User: The target is a response regulator from Paracoccaceae, and the binder is a nanobody.

Target sequence: MKILVVEDNAIIGYDLVAMLEDWGYVAKGPLPSNEEALAEIAAFVPDAVILDIQLKGGVLSDPVADDLTRRGIPFLCLTGFDSDLYDQMPAFADVPHLEKPMGNEALRNAIQALLGSRCTCTAA

Starting nanobody: QVQLQESGGGLVQAGGSLRLSCAASGTDLYYSISGWYRQAPGKERELVAGIRSGGRTDYADSVKGRFTISRDNAKNTVYLQMNSLKPEDTAVYYCAVRSGFRGRGLEDMEYWGQGTQVTVSS

Backbone model:
């Protein structure tokens, strides 16, 4: 399972990647911009994406969210304390949000739910 | 396996209220998009109200201001509060859900309940 991390904060991003790898996933990132994320999605075709809503300079990641939606790639969003400024935007409103900072168990549960959603087969 | 159980339908006089419930098992509604749809005899099924994983709600124009969708994540249940009911609201109401991770709005619902009848008399 390949997970792409889109996050402009290097500390948060590398910590996320390390935890994903410790849990046995193939993780890539952190990618700090919309342009880099869009290129990587096209090249790698990740199984799922963890997407920070707000990137450096207040730039929103709605172009990435829109592309993931178009491709049918499952994703979840990371939010800060100002999440109600963005959580109703169409690009982000459909998907689950995790507010930063999140605990390891909350993140692990969300990742398991995220990856379970990519399979259309019936789970027993 | 995902199962949805609707309840709360029935017969009510015009102007009255009903609260529909949809209890879900086999999926966590926190990570889901949920909605209520209705189908009257001889008509196509239509969206009534939806609630997205992020909490955003949407309503059909015909029910705005009268109906409220909500979700109780602890009970894994989605509700439709229907106020100021009209004979035109008479229909079978269906609960539907899908995974919230794909960003497709209220389209392509994956799981459907059996439906609950709502009848509004004049």
């Amino acid at each position: 399972m390949k997970i792409l991390v889109v996050e402009d904060n290097a500390i948060i991003g590398y910590d996320l990647v390390a935890m994903l790898e410790d849990w046995g996933y193939v993780a890539k990132g952190p990618l700090p911009s919309n342009e880099e994320a869009l290129a990587e999605i096209a090249a790698f075709v990740p199984d799922a994406v963890i997407l920070d809503i707000q990137l450096k300079g207040g730039v929103l990641s709605d172009p990435v969210a829109d592309d993931l939606t178009r491709r049918g790639i499952p994703f979840l969003c990371l939010t800060g304390f100002d999440s109600d400024l963005y959580d109703q935007m169409p690009a982000f409103a459909d998907v689950p949000h995790l507010e930063k900072p999140m605990g390891n168990e909350a993140l692990r549960n969300a990742i398991q739910a995220l990856l379970g959603s990519r399979c259309t087969c019936t789970a027993a | 396996q995902v199962q949805l159980q609707e309840s709360g339908g029935g017969l009510v006089q015009a102007g009255g209220s009903l609260r529909l419930s949809c209890a879900a098992s086999g999926t966590d509604l926190y990570y889901s998009i949920s909605g209520w749809y209705r189908q009257a005899p001889g008509k196509e099924r239509e969206l009534v109200a939806g609630i997205r994983s992020g909490g955003r709600t949407d309503y059909a124009d015909s029910v705005k201001g009268r109906f409220t969708i909500s979700r109780d994540n602890a009970k894994n249940t989605v509700y439709l509060q229907m106020n100021s009911l009209k004979p035109e609201d008479t229909a079978v109401y269906y609960c539907a859900v899908r995974s919230g991770f794909r960003g497709r709005g209220l389209e392509d619902m994956e799981y459907w309940g059996q439906g609950t009848q709502v009848t509004v008399s004049s």

What is the site like?

Reply: It combines a hydrophobic patch, including target Pro74, Leu76, Pro96, Ala113 and Leu114, with an acidic stretch around Asp87 and Asp94. The nanobody's Tyr31 and Phe101 rest on the patch, and its Arg52 forms a salt bridge with Asp94. All structures and outcomes here are computed predictions, with no experimental measurement behind them. Numbering runs sequentially along each chain, without an antibody scheme.

User: What happens on mutating the nanobody's phenylalanine 101 to serine?

Reply: The variant scores far below the start, which remains the working design. In CDR3, Phe101 lies against target Pro74, Leu76, Pro96, Ala113, Leu114 and Ser117, and hydrogen-bonds backbone to backbone with Phe75. With serine the nanobody cannot be placed reliably, probably because a small polar side chain leaves that hydrophobic surface unfilled.

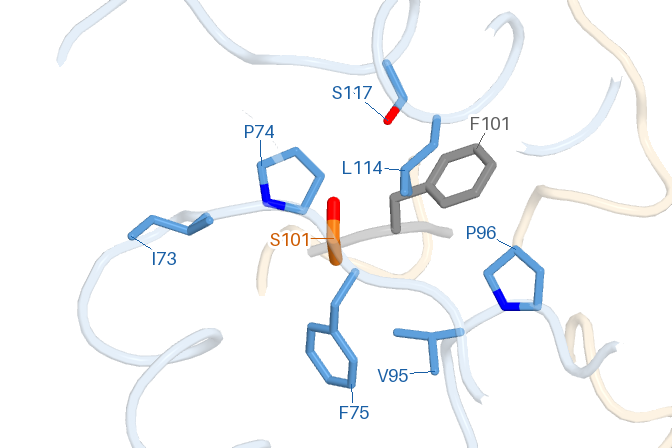
Phenylalanine 101 to serine, with the old side chain gray, the new one orange, and target residues including Pro74, Phe75 and Pro96 blue. In every panel, a dashed line is a polar contact in that particular model; a bond that most other predictions lack is treated as absent in the text.

User: What about glycine 54 to arginine?

Reply: This is predicted to improve binding and joins the working design. Gly54, in CDR2, offers only a backbone hydrogen bond to target Ala93. Arginine forms salt bridges with target Asp84 and Asp87 and hydrogen bonds with Ser83 and His97. Reaching this acidic area with a positive charge apparently outweighs binder Ser53 losing touch with target Val95 and Pro96.

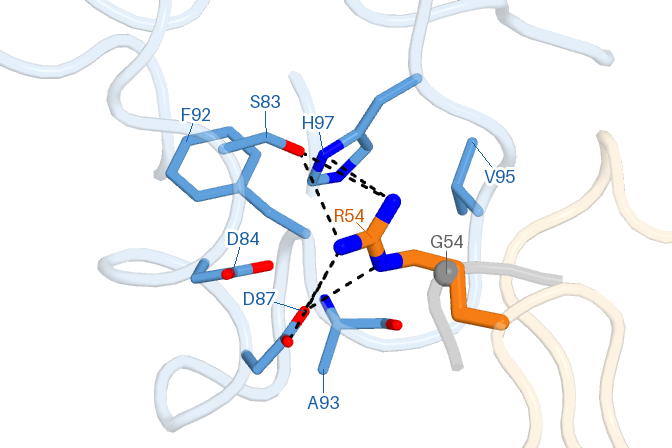
Glycine 54 to arginine, near target Ser83, Asp84, Asp87 and His97.

User: And glycine 100 to alanine?

Reply: It scores about level with the working design, so glycine stays. This CDR3 glycine only grazes target Asp94, Val95 and Pro96. Alanine settles against Pro96, but binder Ser53 loses its hydrogen bond to the Asp94 backbone, perhaps cancelling any gain.

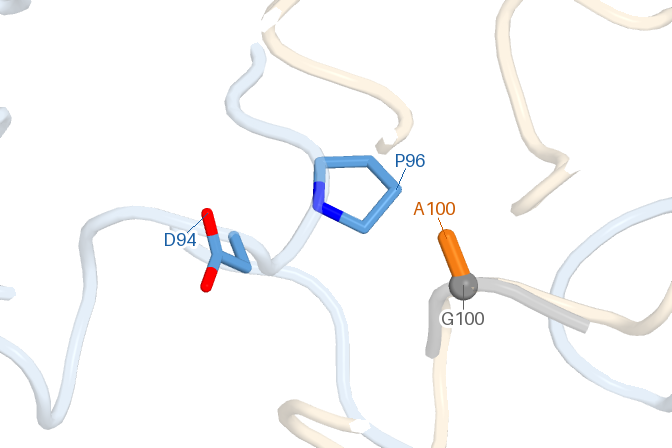
Glycine 100 to alanine, beside target Asp94 and Pro96.

User: How does glycine 100 to arginine fare?

Reply: It underperforms badly in silico and is dropped. No dependable binding arrangement emerges, which suggests that the space beside target Pro96 accepts a methyl group but not a long, charged side chain.

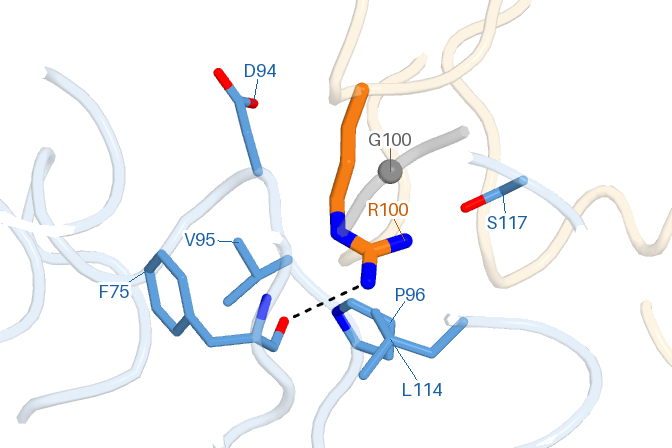
Glycine 100 to arginine, with target Asp94, Val95 and Pro96.

User: What does tyrosine 111 to threonine do?

Reply: Predicted binding is essentially unchanged, and tyrosine is kept. Neither residue at this CDR3 position touches the target consistently, though binder Ser53 regains contact with target Pro96.

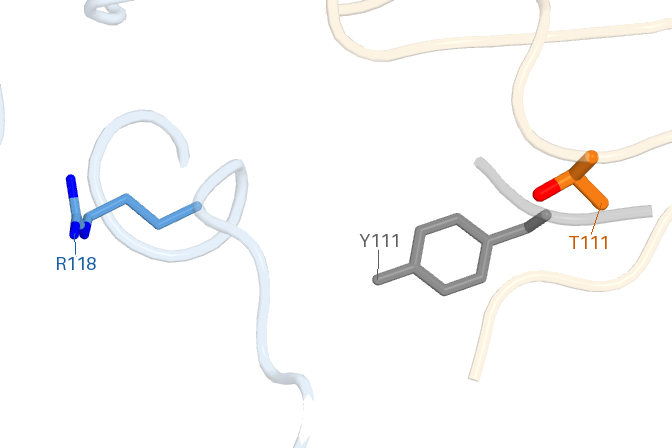
Tyrosine 111 to threonine, with target Arg118.

User: What if arginine 54 to threonine comes with phenylalanine 101 to leucine?

Reply: The modelled interface deteriorates sharply, and neither mutation is retained. The variant has no trustworthy placement. Threonine cannot make arginine's salt bridges, and leucine offers the hydrophobic patch less surface than phenylalanine, so either or both could be responsible.

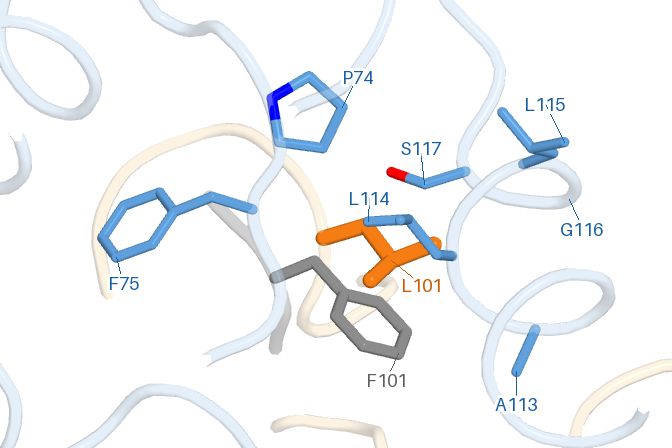
Phenylalanine 101 to leucine, overlaid on the earlier design's pose near target Pro74, Phe75 and Leu114.

User: And tyrosine 31 to tryptophan with arginine 52 to threonine?

Reply: This variant is predicted to bind more tightly and becomes the working design. In CDR1, Trp31 meets target Pro96, Ala110 and Ala113, as tyrosine does. In CDR2, Thr52 still touches target Asp94 but gives up the salt bridge, while binder Arg104 gains a hydrogen bond to the backbone of target Thr69. The larger ring may cover its nonpolar partners better, but this pair alone cannot assign credit.

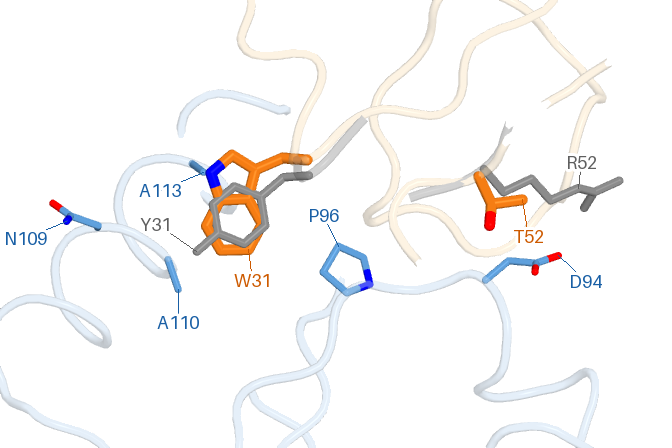
Tyrosine 31 to tryptophan and arginine 52 to threonine, with target Asp94, Pro96, Ala110 and Ala113.

User: How about serine 53 to isoleucine plus glycine 100 to phenylalanine?

Reply: Together they are predicted to impair binding severely, so both are discarded. In the working design, Ser53 hydrogen-bonds to the backbone of target Asp94, whereas the variant finds no convincing fit. Crowding at position 100 would agree with the arginine result there, although replacing serine may also matter.

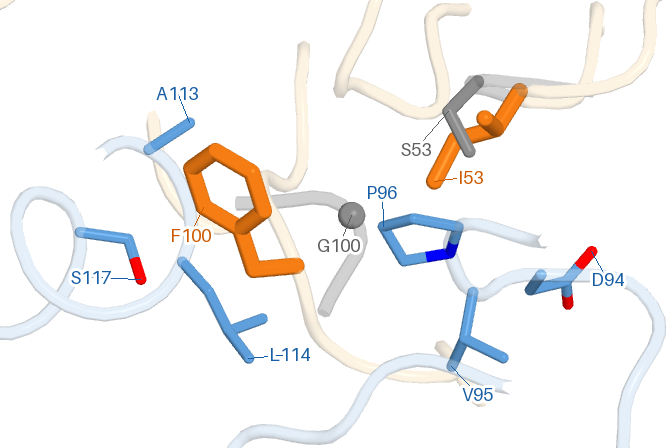
Serine 53 to isoleucine and glycine 100 to phenylalanine, near target Asp94, Val95 and Pro96.

User: What comes of arginine 102 to isoleucine?

Reply: It outperforms the working design in silico and is carried forward. Arg102, in CDR3, hydrogen-bonds to the backbones of target Gly72 and Ser117 and leans on Pro74. Isoleucine keeps only the Pro74 contact, and binder Phe101 loses touch with Ser117. A compact hydrophobic side chain may suit the proline, but the contacts do not clearly explain the gain.

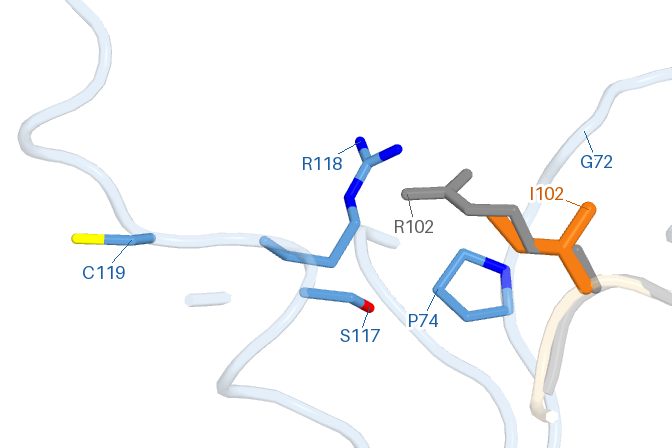
Arginine 102 to isoleucine, beside target Gly72, Pro74 and Ser117.

User: What about changing tryptophan 31 to tyrosine again?

Reply: That scores far below the working design, so Trp31 stays. Both rings contact target Pro96, Ala110 and Ala113, though with tyrosine, binder Arg54 no longer touches Pro96. This isolates a preference for tryptophan in the present background, plausibly for its broader nonpolar face.

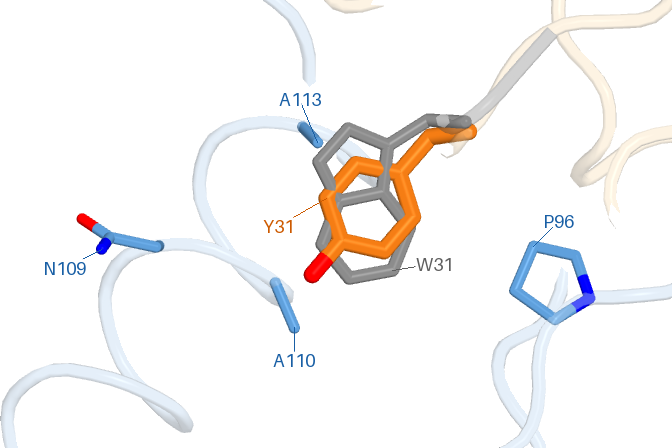
Tryptophan 31 to tyrosine, against target Pro96, Ala110 and Ala113.

User: And leucine 106 to phenylalanine?

Reply: The modelled interface improves, and Phe106 is adopted. Neither residue holds a lasting target contact, so the effect is probably indirect, perhaps through the shape of CDR3. Binder Ile102 now touches target Gly72, and binder Arg104 gains a salt bridge with target Asp66 and a hydrogen bond to the Pro90 backbone. Binder Arg54 meanwhile loses contacts with target Ala93 and Pro96.

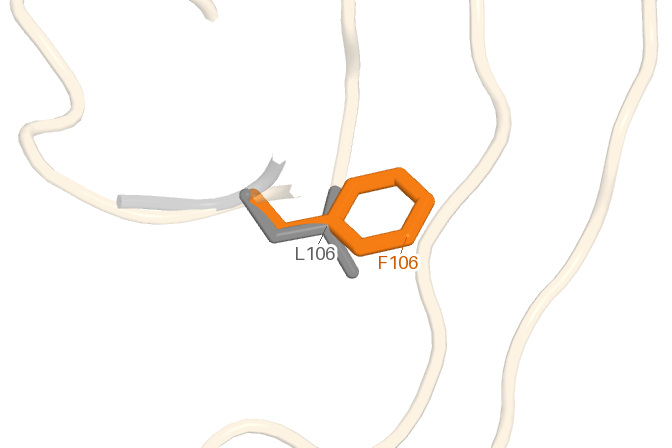
Leucine 106 to phenylalanine, with no target residue close enough to draw.

User: What does arginine 104 to glutamate do?

Reply: The variant is predicted to bind more weakly, so arginine remains. Arg104 engages target Asp66, Pro90 and Asp94, while glutamate makes no stable contact, likely because the aspartates repel it. Binder Gly105 also loses its backbone hydrogen bond to Asp94. New contacts from binder Arg54 to target Ala93 and Asp94 apparently do not compensate.

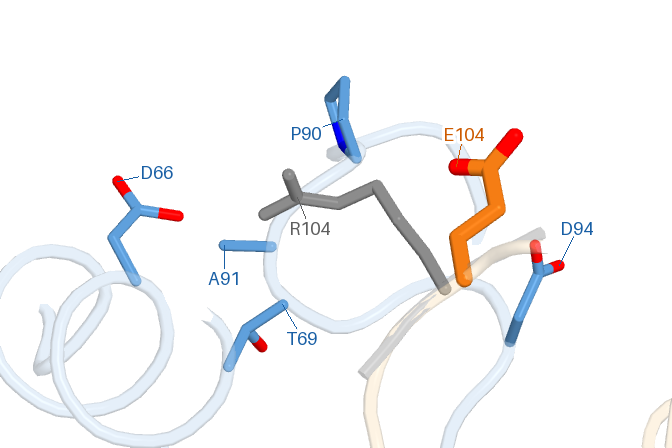
Arginine 104 to glutamate, near target Asp66, Pro90 and Asp94.

User: How do tryptophan 31 to valine and phenylalanine 101 to isoleucine fare together?

Reply: They underperform by a wide margin in silico and are not kept. The complex has no reliable predicted arrangement. Both replacements are hydrophobic, so the patch around target Pro96 and Ala113 seems to need aromatic size or shape at one or both positions.

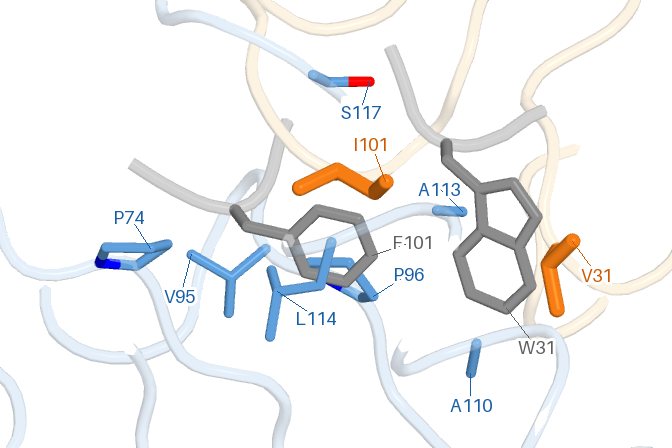
Tryptophan 31 to valine and phenylalanine 101 to isoleucine, with target Pro74, Pro96 and Ala113.

User: And threonine 52 to valine?

Reply: It scores about the same, leaving Thr52 in place. These similarly shaped residues both touch target Asp94, so the hydroxyl looks dispensable. Among other shifts, binder Arg54 trades its hydrogen bond with target His97 for bonds to the Asp87 and Ala93 backbones, and binder Arg104 loses its salt bridge with target Asp66.

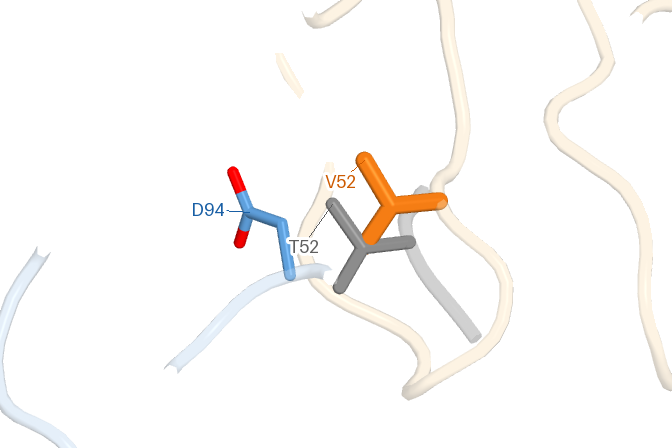
Threonine 52 to valine, beside target Asp94.

User: What about tryptophan 31 to leucine with glycine 100 to valine?

Reply: This pair is predicted to impair binding greatly, and the working design stands. The nanobody's placement becomes uncertain. Leucine may cover target Pro96, Ala110 and Ala113 less well, and branched valine may crowd position 100, but the effects cannot be separated.

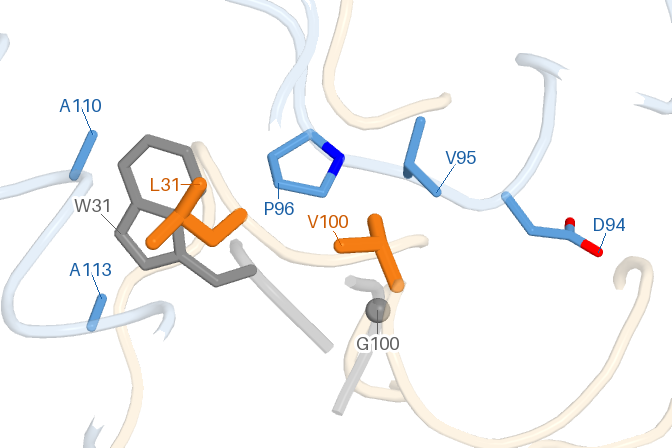
Tryptophan 31 to leucine and glycine 100 to valine, near target Asp94, Pro96 and Ala113.

User: And isoleucine 33 to threonine with isoleucine 102 to arginine?

Reply: The variant scores above the working design and replaces it. Position 33, in CDR1, has no persistent target contact before or after. Arg102 touches target Pro74, without isoleucine's Gly72 contact or its own earlier hydrogen bonds. Binder Arg54 gains contact with target Asp94 and a hydrogen bond to the Ala93 backbone. Since isoleucine is favored at 102 in the earlier comparison, Thr33 may help indirectly, but no variant isolates it.

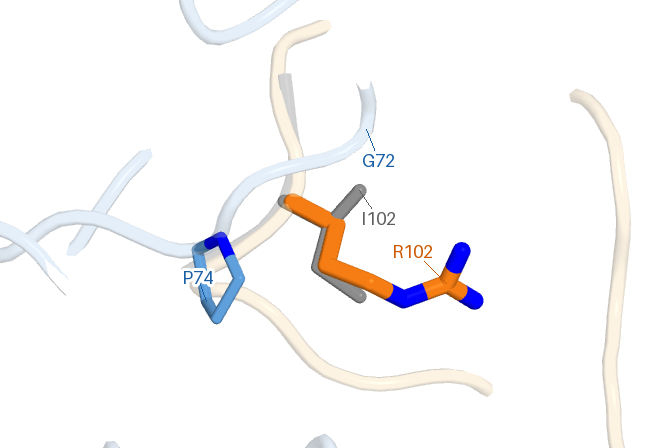
Isoleucine 102 to arginine, beside target Gly72 and Pro74.

User: Which design is best overall?

Reply: That last variant, which scores far above the start and has a confidently predicted interface. It carries tyrosine 31 to tryptophan, isoleucine 33 to threonine, arginine 52 to threonine, glycine 54 to arginine and leucine 106 to phenylalanine.

Final nanobody: QVQLQESGGGLVQAGGSLRLSCAASGTDLYWSTSGWYRQAPGKERELVAGITSRGRTDYADSVKGRFTISRDNAKNTVYLQMNSLKPEDTAVYYCAVRSGFRGRGFEDMEYWGQGTQVTVSS

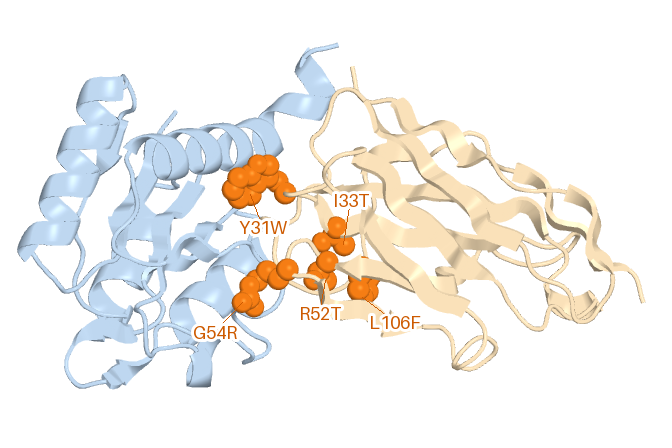
The final complex, with the target pale blue, the nanobody pale orange, and side chains that differ from the start as orange spheres.

User: So what does this target want from a binder?

Reply: The predictions favor large aromatics on the hydrophobic patch: Trp31 over target Pro96, Ala110 and Ala113, and Phe101 among target Pro74, Leu76 and Leu114, with its backbone paired to Phe75. They also favor positive charge beside the acidic stretch, with binder Arg54 reaching target Asp87 and His97, and binder Arg104 lying against target Pro90 and Asp94.

Elsewhere on the nanobody, position 52 accepts threonine or valine, position 102 can meet target Pro74 with isoleucine or arginine, and Phe106 appears to help indirectly. The predictions argue against shrinking the aromatics at 31 and 101, placing a negative charge at 104, or putting a bulky residue at 100, where glycine or alanine fits.